# Side-chain preferences of a nanobody directed at high-potential iron-sulfur protein

The starting design was a nanobody modelled against the high-potential iron-sulfur protein of Allochromatium vinosum, where it lay across several loops and a short helix. All structures and effects reported here were computed rather than measured, and real binding may differ.

Target sequence: SAPANAVAADDATAIALKYNQDATKSERVAAARPGLPPEEQHCANCQFMQADAAGATDEWKGCQLFPGKLINVNGWCASWTLKAG

Starting nanobody: EVQLVESGGGLVQAGGSLRLSCAASGFTSSLLLEQWYRQAPGKQRVVVASIFSDGSTHYSNSVKGRFTISRDNAKNTVYLQMNSLKPEDTAVYYCARQDISDFEVDYHWGQGTQVTVSS

Folding the sequences together gives this model.
């Protein structure tokens, strides 16, 4: 289940960034961010994911855009940026 | 009217340096993220450096140690200092800026500036 500090769907920043913990339900196709086909974009390959955040698990990691909270590695947001090009 | 204007590109010999500038104007929302991308002929546009509003930075492996992104808040300008340039760095460089306001995010691109590194 989601950890207590997971980004909530009603989080103001999550709404603004169009974050969805399930990237397949996100607006990533419409956004067409560069670097990979939209279908391959998710937090796990995003440059801003932080593997060492407090409470992190294999599925839930930190993100620079959500200080003190965890995002799902299968999620996506409008700031998605391909890790290490 | 929102504008991002790149400058500082040009022709330089391998081993040389260039400093790119990206001046922002017309933004009425809060800065979230600024990035430099590059696109070589026939290739996809890829990120080379990012700087968040809090000043933290990220670099691609191919430029880490050689390129530095920085921001002058007073001039609303982001820079890319490019040292030890290689022919492989030849590309059109684009600045990009993402702002956040009232639970909405906007993303803008500059026009691009050509960097050509001769061997």
């Amino acid at each position: 289940s989601a950890p207590a500090n997971a980004v909530a769907a009603d989080d103001a920043t999550a709404i603004a960034l169009k974050y969805n913990q399930d990237a397949t339900k996100s607006e990533r196709v419409a956004a067409a961010r560069p670097g990979l086909p939209p279908e391959e974009q998710h937090c796990a390959n995003c440059q801003f994911m932080q593997a060492d955040a407090a409470g992190a698990t294999d599925e839930w990691k930190g993100c620079q855009l959500f200080p003190g909270k965890l995002i799902n590695v299968n999620g996506w947001c409008a700031s998605w940026t391909l890790k290490a090009g | 009217e929102v504008q991002l204007v790149e400058s500082g590109g040009g022709l330089v010999q391998a081993g040389g340096s260039l400093r790119l500038s990206c001046a922002a104007s017309g933004f009425t929302s809060s800065l979230l993220l600024e990035q430099w991308y590059r696109q070589a002929p026939g290739k996809q546009r890829v990120v080379v450096a990012s700087i968040f509003s809090d000043g933290s930075t990220h670099y691609s492996n191919s430029v880490k140690g050689r390129f530095t992104i920085s921001r002058d808040n007073a001039k609303n300008t982001v820079y890319l200092q490019m040292n030890s340039l290689k022919p492989e760095d030849t590309a059109v460089y684009y600045c990009a800026r993402q702002d956040i306001s009232d639970f909405e995010v906007d993303y803008h691109w500059g026009q691009g500036t050509q960097v050509t590194v001769s061997s």

Residues are numbered sequentially along each chain, without an antibody scheme. The binder's CDR1 and CDR2 gathered around target Phe48, Gln64 and Leu65, while binder Gln35 hydrogen-bonded to target Thr81. CDR3 covered the target helix at Ile15 to Leu17 and reached target Ala78, Ser79 and Arg33. Framework residues Tyr37 and Trp109 rested against target Pro34. Each mutant was made from, and compared with, the best design so far, called the incumbent.

1. Changing histidine 58 to tyrosine and glutamine 98 to threonine sharply lowered computed binding. His58 in CDR2 had hydrogen-bonded to target Gln64, and Gln98 in CDR3 to target Ser79 and the Ala78 backbone. The mutant could not be placed reliably, and the loss could not be assigned to either substitution.

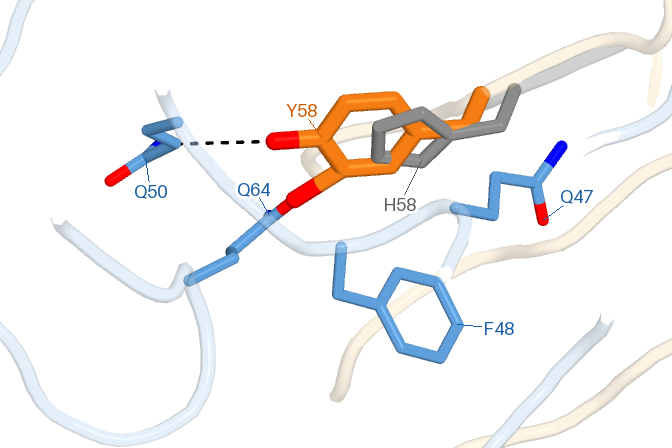
Histidine 58 to tyrosine near target Gln47, Phe48 and Gln64, with the old side chain gray, the new one orange and target residues blue. In every panel, a dashed line is a polar contact in that particular model; the text counts only contacts that most of the models share.

2. With phenylalanine 52 to leucine and histidine 58 to lysine, the mutant was expected to be a stronger binder and became the incumbent. In CDR2, Leu52 kept contact with target Phe48 and Gln64 but not Leu65, while Lys58 touched only target Gln47. Binder Ser50 gained a hydrogen bond to that glutamine, although others were lost. Neither substitution could be credited alone.

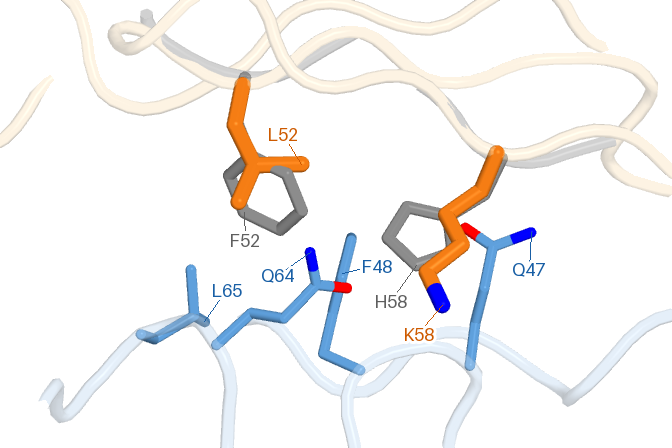
Phenylalanine 52 to leucine and histidine 58 to lysine, with target Gln47, Phe48, Gln64 and Leu65.

3. Glutamate 104 to tyrosine raised computed binding slightly and was carried forward. Both side chains merely grazed target Ala16 from CDR3, so the contacts did not explain the gain.

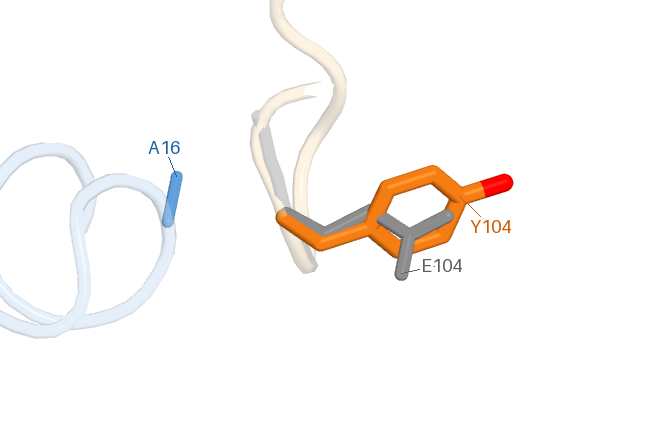
Glutamate 104 to tyrosine beside target Ala16.

4. Phenylalanine 103 to glycine left computed binding about the same and was not kept. In the incumbent, this CDR3 ring only brushed target Ile15 and Ala16, as did the glycine, suggesting that it contributed little.

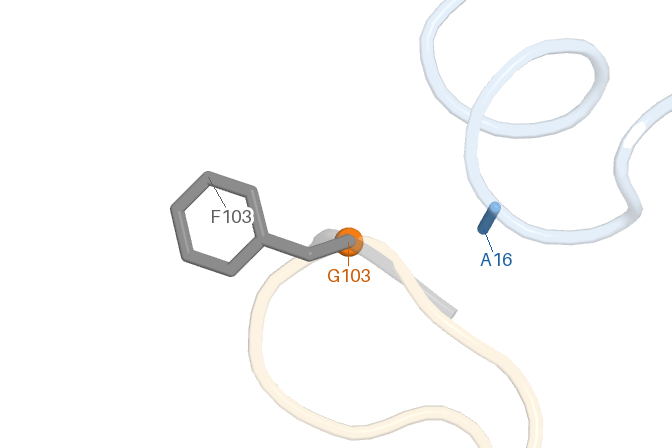
Phenylalanine 103 to glycine beside target Ala16.

5. Leucine 52 to serine with glutamine 98 to histidine was expected to give a much weaker binder. The pair removed a nonpolar contact with target Phe48 and the amide that bonded to target Ser79. Either might have mattered, but no dependable arrangement of the complex emerged.

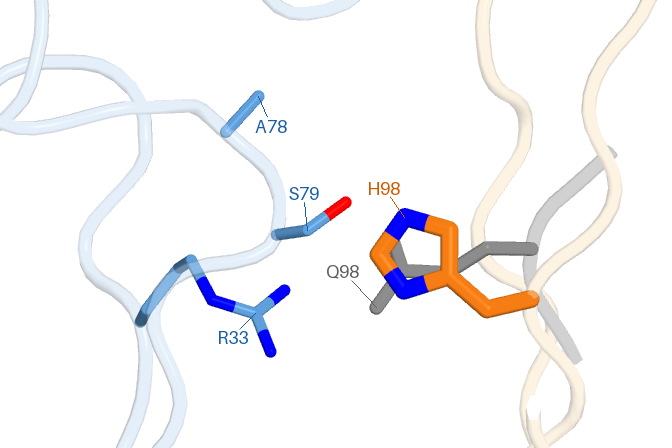
Glutamine 98 to histidine near target Arg33, Ala78 and Ser79.

6. After glutamine 35 to tyrosine and aspartate 102 to glycine, computed binding went down. Tyr35 in CDR1 kept a hydrogen bond to target Thr81 and added one to Arg33, while binder position 102 remained peripheral. However, binder Ser50 and Ile100 lost their packing against target Phe48 and Ala16, respectively, perhaps because the larger ring shifted the fit.

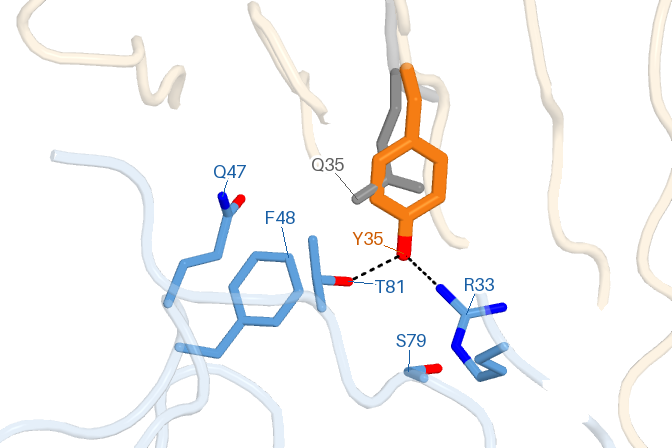
Glutamine 35 to tyrosine among target Arg33, Phe48 and Thr81.

7. Combining glutamine 98 to leucine with tyrosine 107 to phenylalanine lowered computed binding. Leu98 could not hydrogen-bond to target Ser79 and lay against target Arg33 instead. Phe107 retained contact with that arginine and added target Pro34. The new nonpolar contacts apparently did not repay the lost polar one, though the substitutions were not separated.

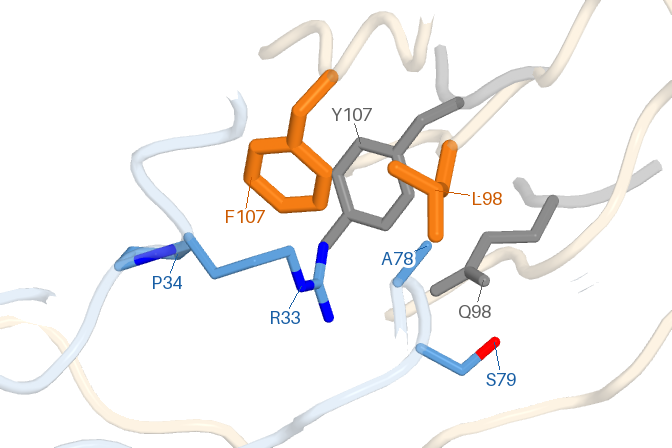
Glutamine 98 to leucine and tyrosine 107 to phenylalanine, with target Arg33, Pro34 and Ser79.

8. Leucine 52 to lysine sent computed binding down steeply. The lysine hydrogen-bonded to the backbone of target Gln64, but neither it nor binder Ser50 still rested on target Phe48. A charged group was probably a poor replacement for hydrophobic cover of that ring.

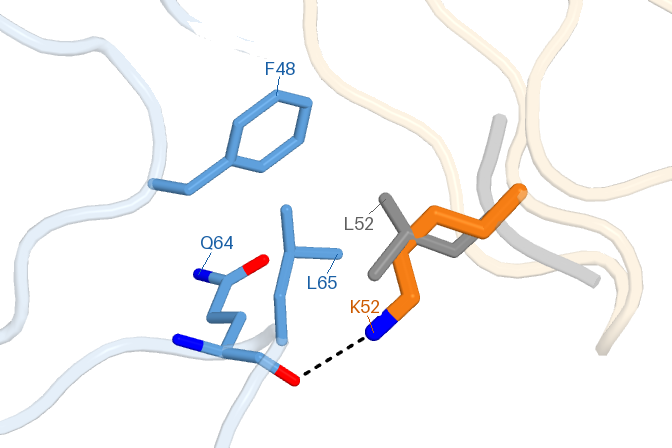
Leucine 52 to lysine near target Phe48, Gln64 and Leu65.

9. Valine 105 to glutamate was expected to make a stronger binder, and this mutant became the incumbent. Like valine, Glu105 touched target Leu17 and formed a backbone-to-backbone hydrogen bond with Ala16. It also packed against target Ala16 and Ala78 and made a salt bridge with Lys18. The longer, acidic side chain plausibly supplied a complementary charge while preserving CDR3's hold on the helix.

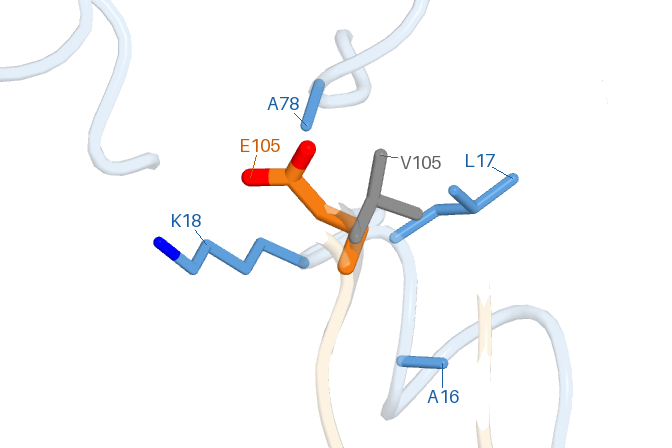
Valine 105 to glutamate with target Ala16, Leu17, Lys18 and Ala78.

10. Leucine 52 to alanine together with lysine 58 to glutamine greatly reduced computed binding. Leu52 had contacted target Phe48, Gln64 and Leu65, and Lys58 target Gln47. Alanine may have been too short to cover this patch, but the mutant's position was uncertain and both substitutions could have contributed.

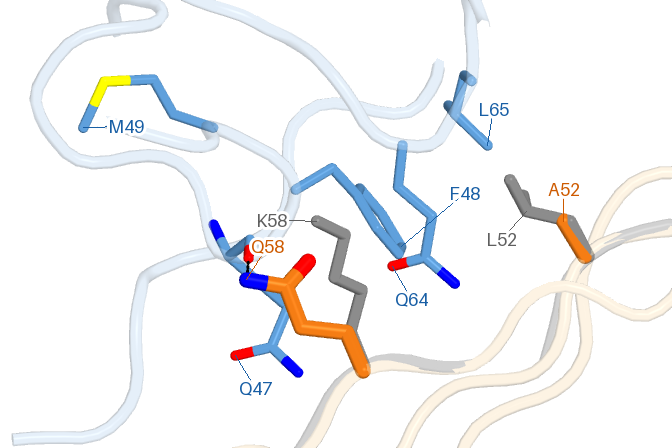
Lysine 58 to glutamine and leucine 52 to alanine near target Gln47, Phe48, Gln64 and Leu65, with the old binder laid onto the new pose.

11. The serine 50 to tyrosine mutant was expected to be a far weaker binder. Tyr50 lay against target Gln47 and Phe48 and exchanged serine's hydrogen bond to Gln47 for one to Gln64. Binder Leu52 lost contact with target Phe48, and binder Tyr37 with target Pro34, suggesting that the bulky ring disturbed the surrounding fit.

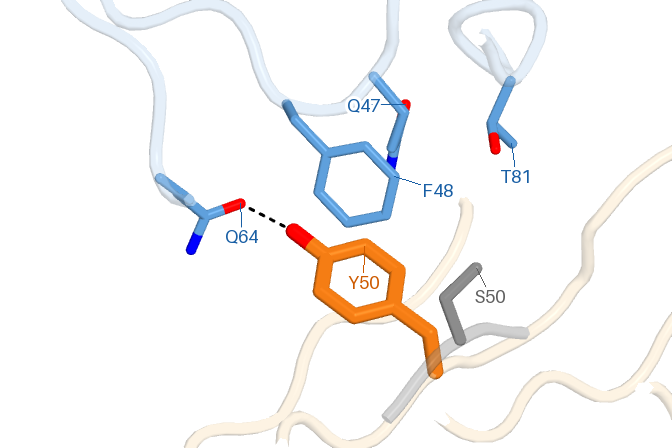
Serine 50 to tyrosine among target Gln47, Phe48, Gln64 and Thr81.

12. With glutamine 35 to tyrosine alone, computed binding fell sharply. Gln35 had bridged target Arg33 and Thr81 through hydrogen bonds. The mutant had no reliable placement, but the result agreed with mutant 6 in suggesting too little room for a ring.

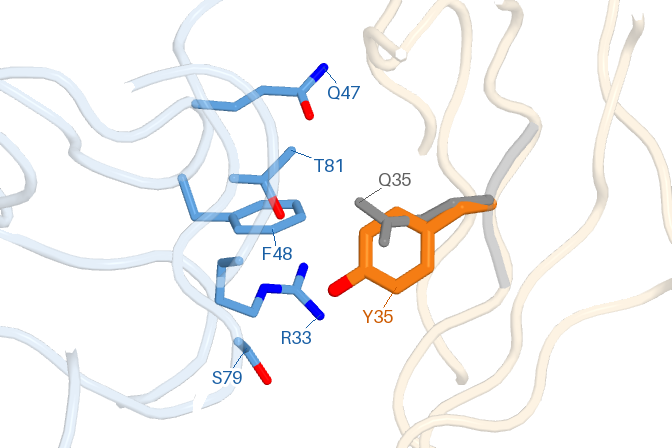
Glutamine 35 to tyrosine near target Arg33, Ser79 and Thr81.

13. Phenylalanine 103 to glycine, now in the Glu105 background, made little difference to computed binding, and the incumbent stood. Here the ring had rested on target Ile15, which glycine scarcely reached, so that contact appeared dispensable.

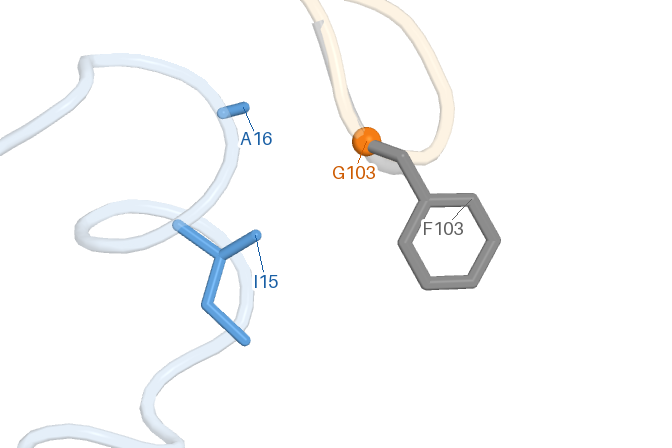
Phenylalanine 103 to glycine beside target Ile15 and Ala16.

14. Pairing glutamine 35 to serine with tyrosine 107 to glutamine was expected to yield a much weaker binder. Both original residues had engaged target Arg33, by hydrogen bonding and packing respectively. Altering them together may have left it unsupported, although the modelled complex was too uncertain to show this.

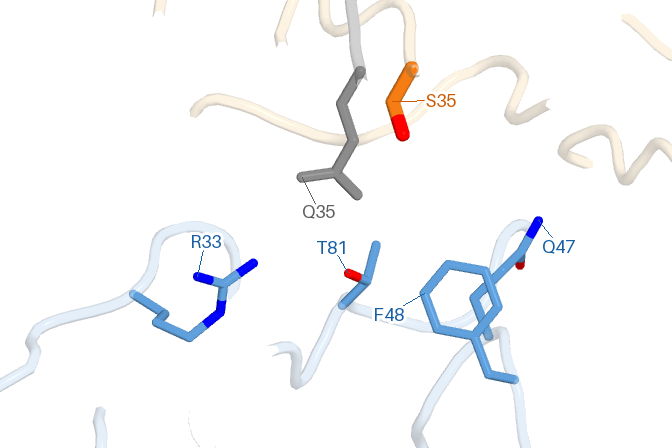
Glutamine 35 to serine among target Arg33, Phe48 and Thr81.

15. Leucine 52 to tryptophan produced a large drop in computed binding. Tryptophan touched the same target residues, Phe48, Gln64 and Leu65, so its own contacts offered no explanation. Binder Gln35 and Tyr37 lost their hydrogen bonds to target Arg33, possibly because the extra bulk displaced the nanobody.

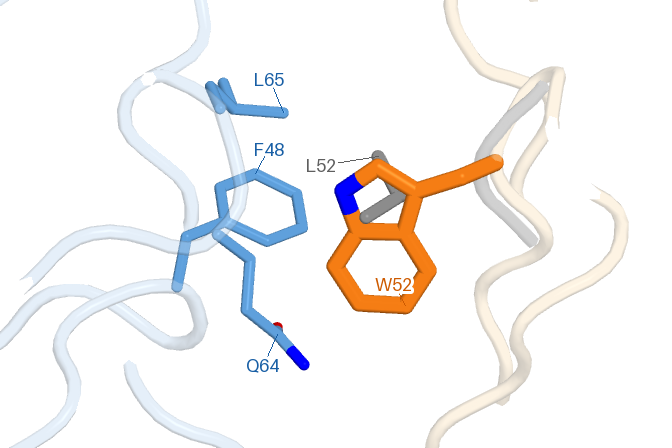
Leucine 52 to tryptophan with target Phe48, Gln64 and Leu65.

16. When serine 50 to asparagine accompanied glutamate 105 to valine, computed binding went far down. Asn50 stayed against target Phe48 but lacked the hydrogen bond to Gln47. Val105 kept only its contact with target Leu17, forfeiting the Lys18 salt bridge and the Ala16 backbone bond. Mutant 9 implied that valine accounted for some of the loss, leaving asparagine's share unknown.

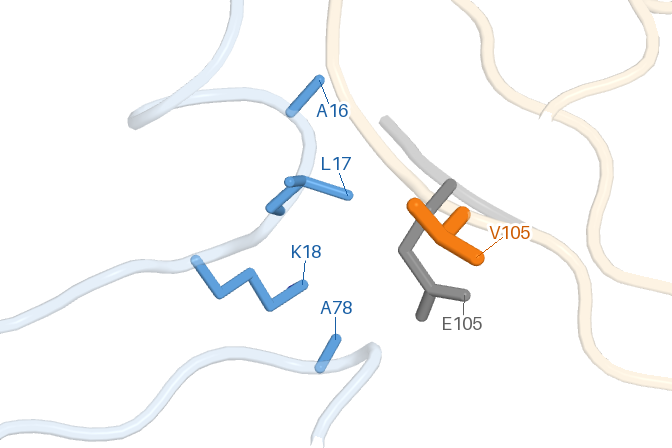
Glutamate 105 to valine with target Ala16, Leu17, Lys18 and Ala78.

17. Glutamine 35 to asparagine left computed binding essentially unchanged and was not adopted. The shorter amide no longer hydrogen-bonded to target Arg33 or Thr81, so those bonds seemed inessential. A new salt bridge from binder Glu105 to target Arg33 may have compensated.

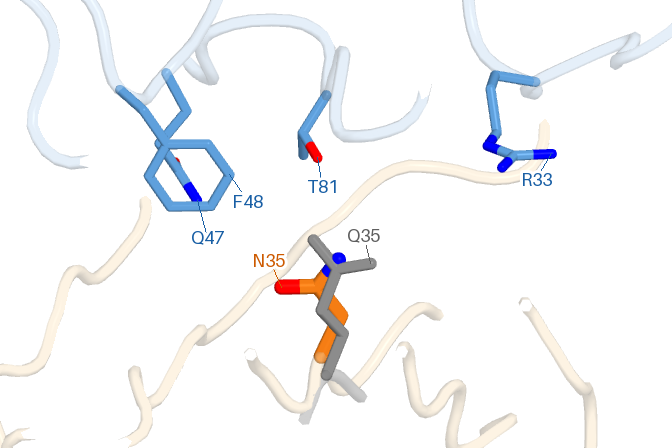
Glutamine 35 to asparagine near target Arg33, Phe48 and Thr81.

18. The mutant carrying phenylalanine 103 to aspartate and glutamate 105 to leucine was expected to be a weaker binder. Asp103 gave up contact with target Ile15. Leu105 still met target Leu17 and Ala78 but lacked the salt bridge and backbone hydrogen bond. Because position 103 had tolerated glycine, losing the glutamate was the likelier cause, though it was not isolated.

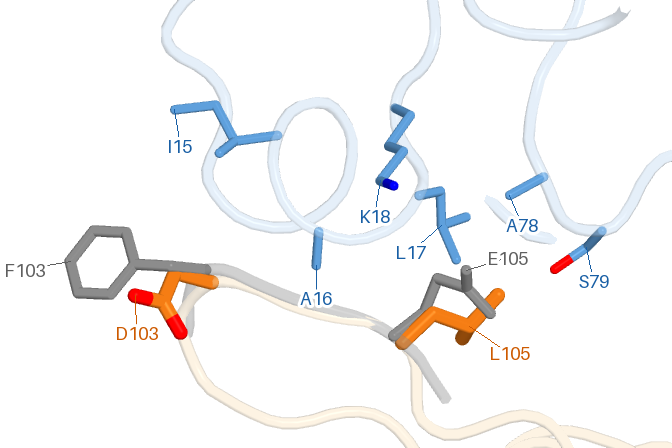
Glutamate 105 to leucine and phenylalanine 103 to aspartate, with target Ile15, Ala16, Leu17 and Lys18.

Mutant 9 ranked highest overall and was expected to be a far stronger binder than the start. It carried phenylalanine 52 to leucine, histidine 58 to lysine, glutamate 104 to tyrosine and valine 105 to glutamate.

Final nanobody: EVQLVESGGGLVQAGGSLRLSCAASGFTSSLLLEQWYRQAPGKQRVVVASILSDGSTKYSNSVKGRFTISRDNAKNTVYLQMNSLKPEDTAVYYCARQDISDFYEDYHWGQGTQVTVSS

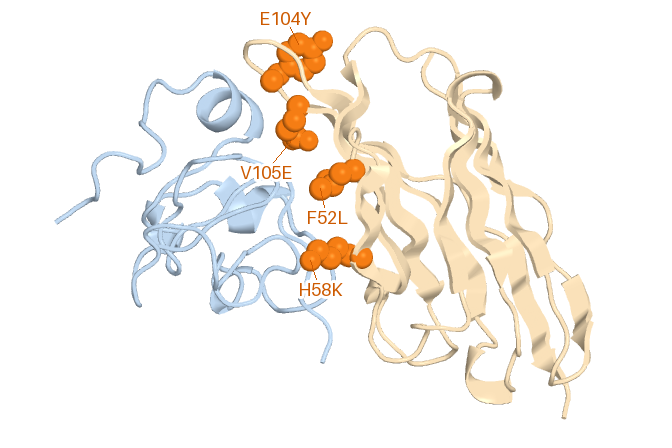
The final complex, with the target pale blue, the binder pale orange and side chains that differ from the start as orange spheres.

Against this target, the predictions favored a medium-sized hydrophobic residue at binder position 52 and a small polar one at 50, together covering target Phe48. In CDR3 they favored glutamate at 105, opposite target Lys18, and glutamine at 98, beside target Ala78 and Ser79. Support for binder Gln98, Lys58 and Tyr107 came only from paired substitutions. Binder position 35 accepted either amide, position 103 could do without its ring, and tyrosine was slightly preferred to glutamate at 104. The computed results argued against tyrosine at 35 or 50, lysine or tryptophan at 52, and nonpolar replacements for Glu105.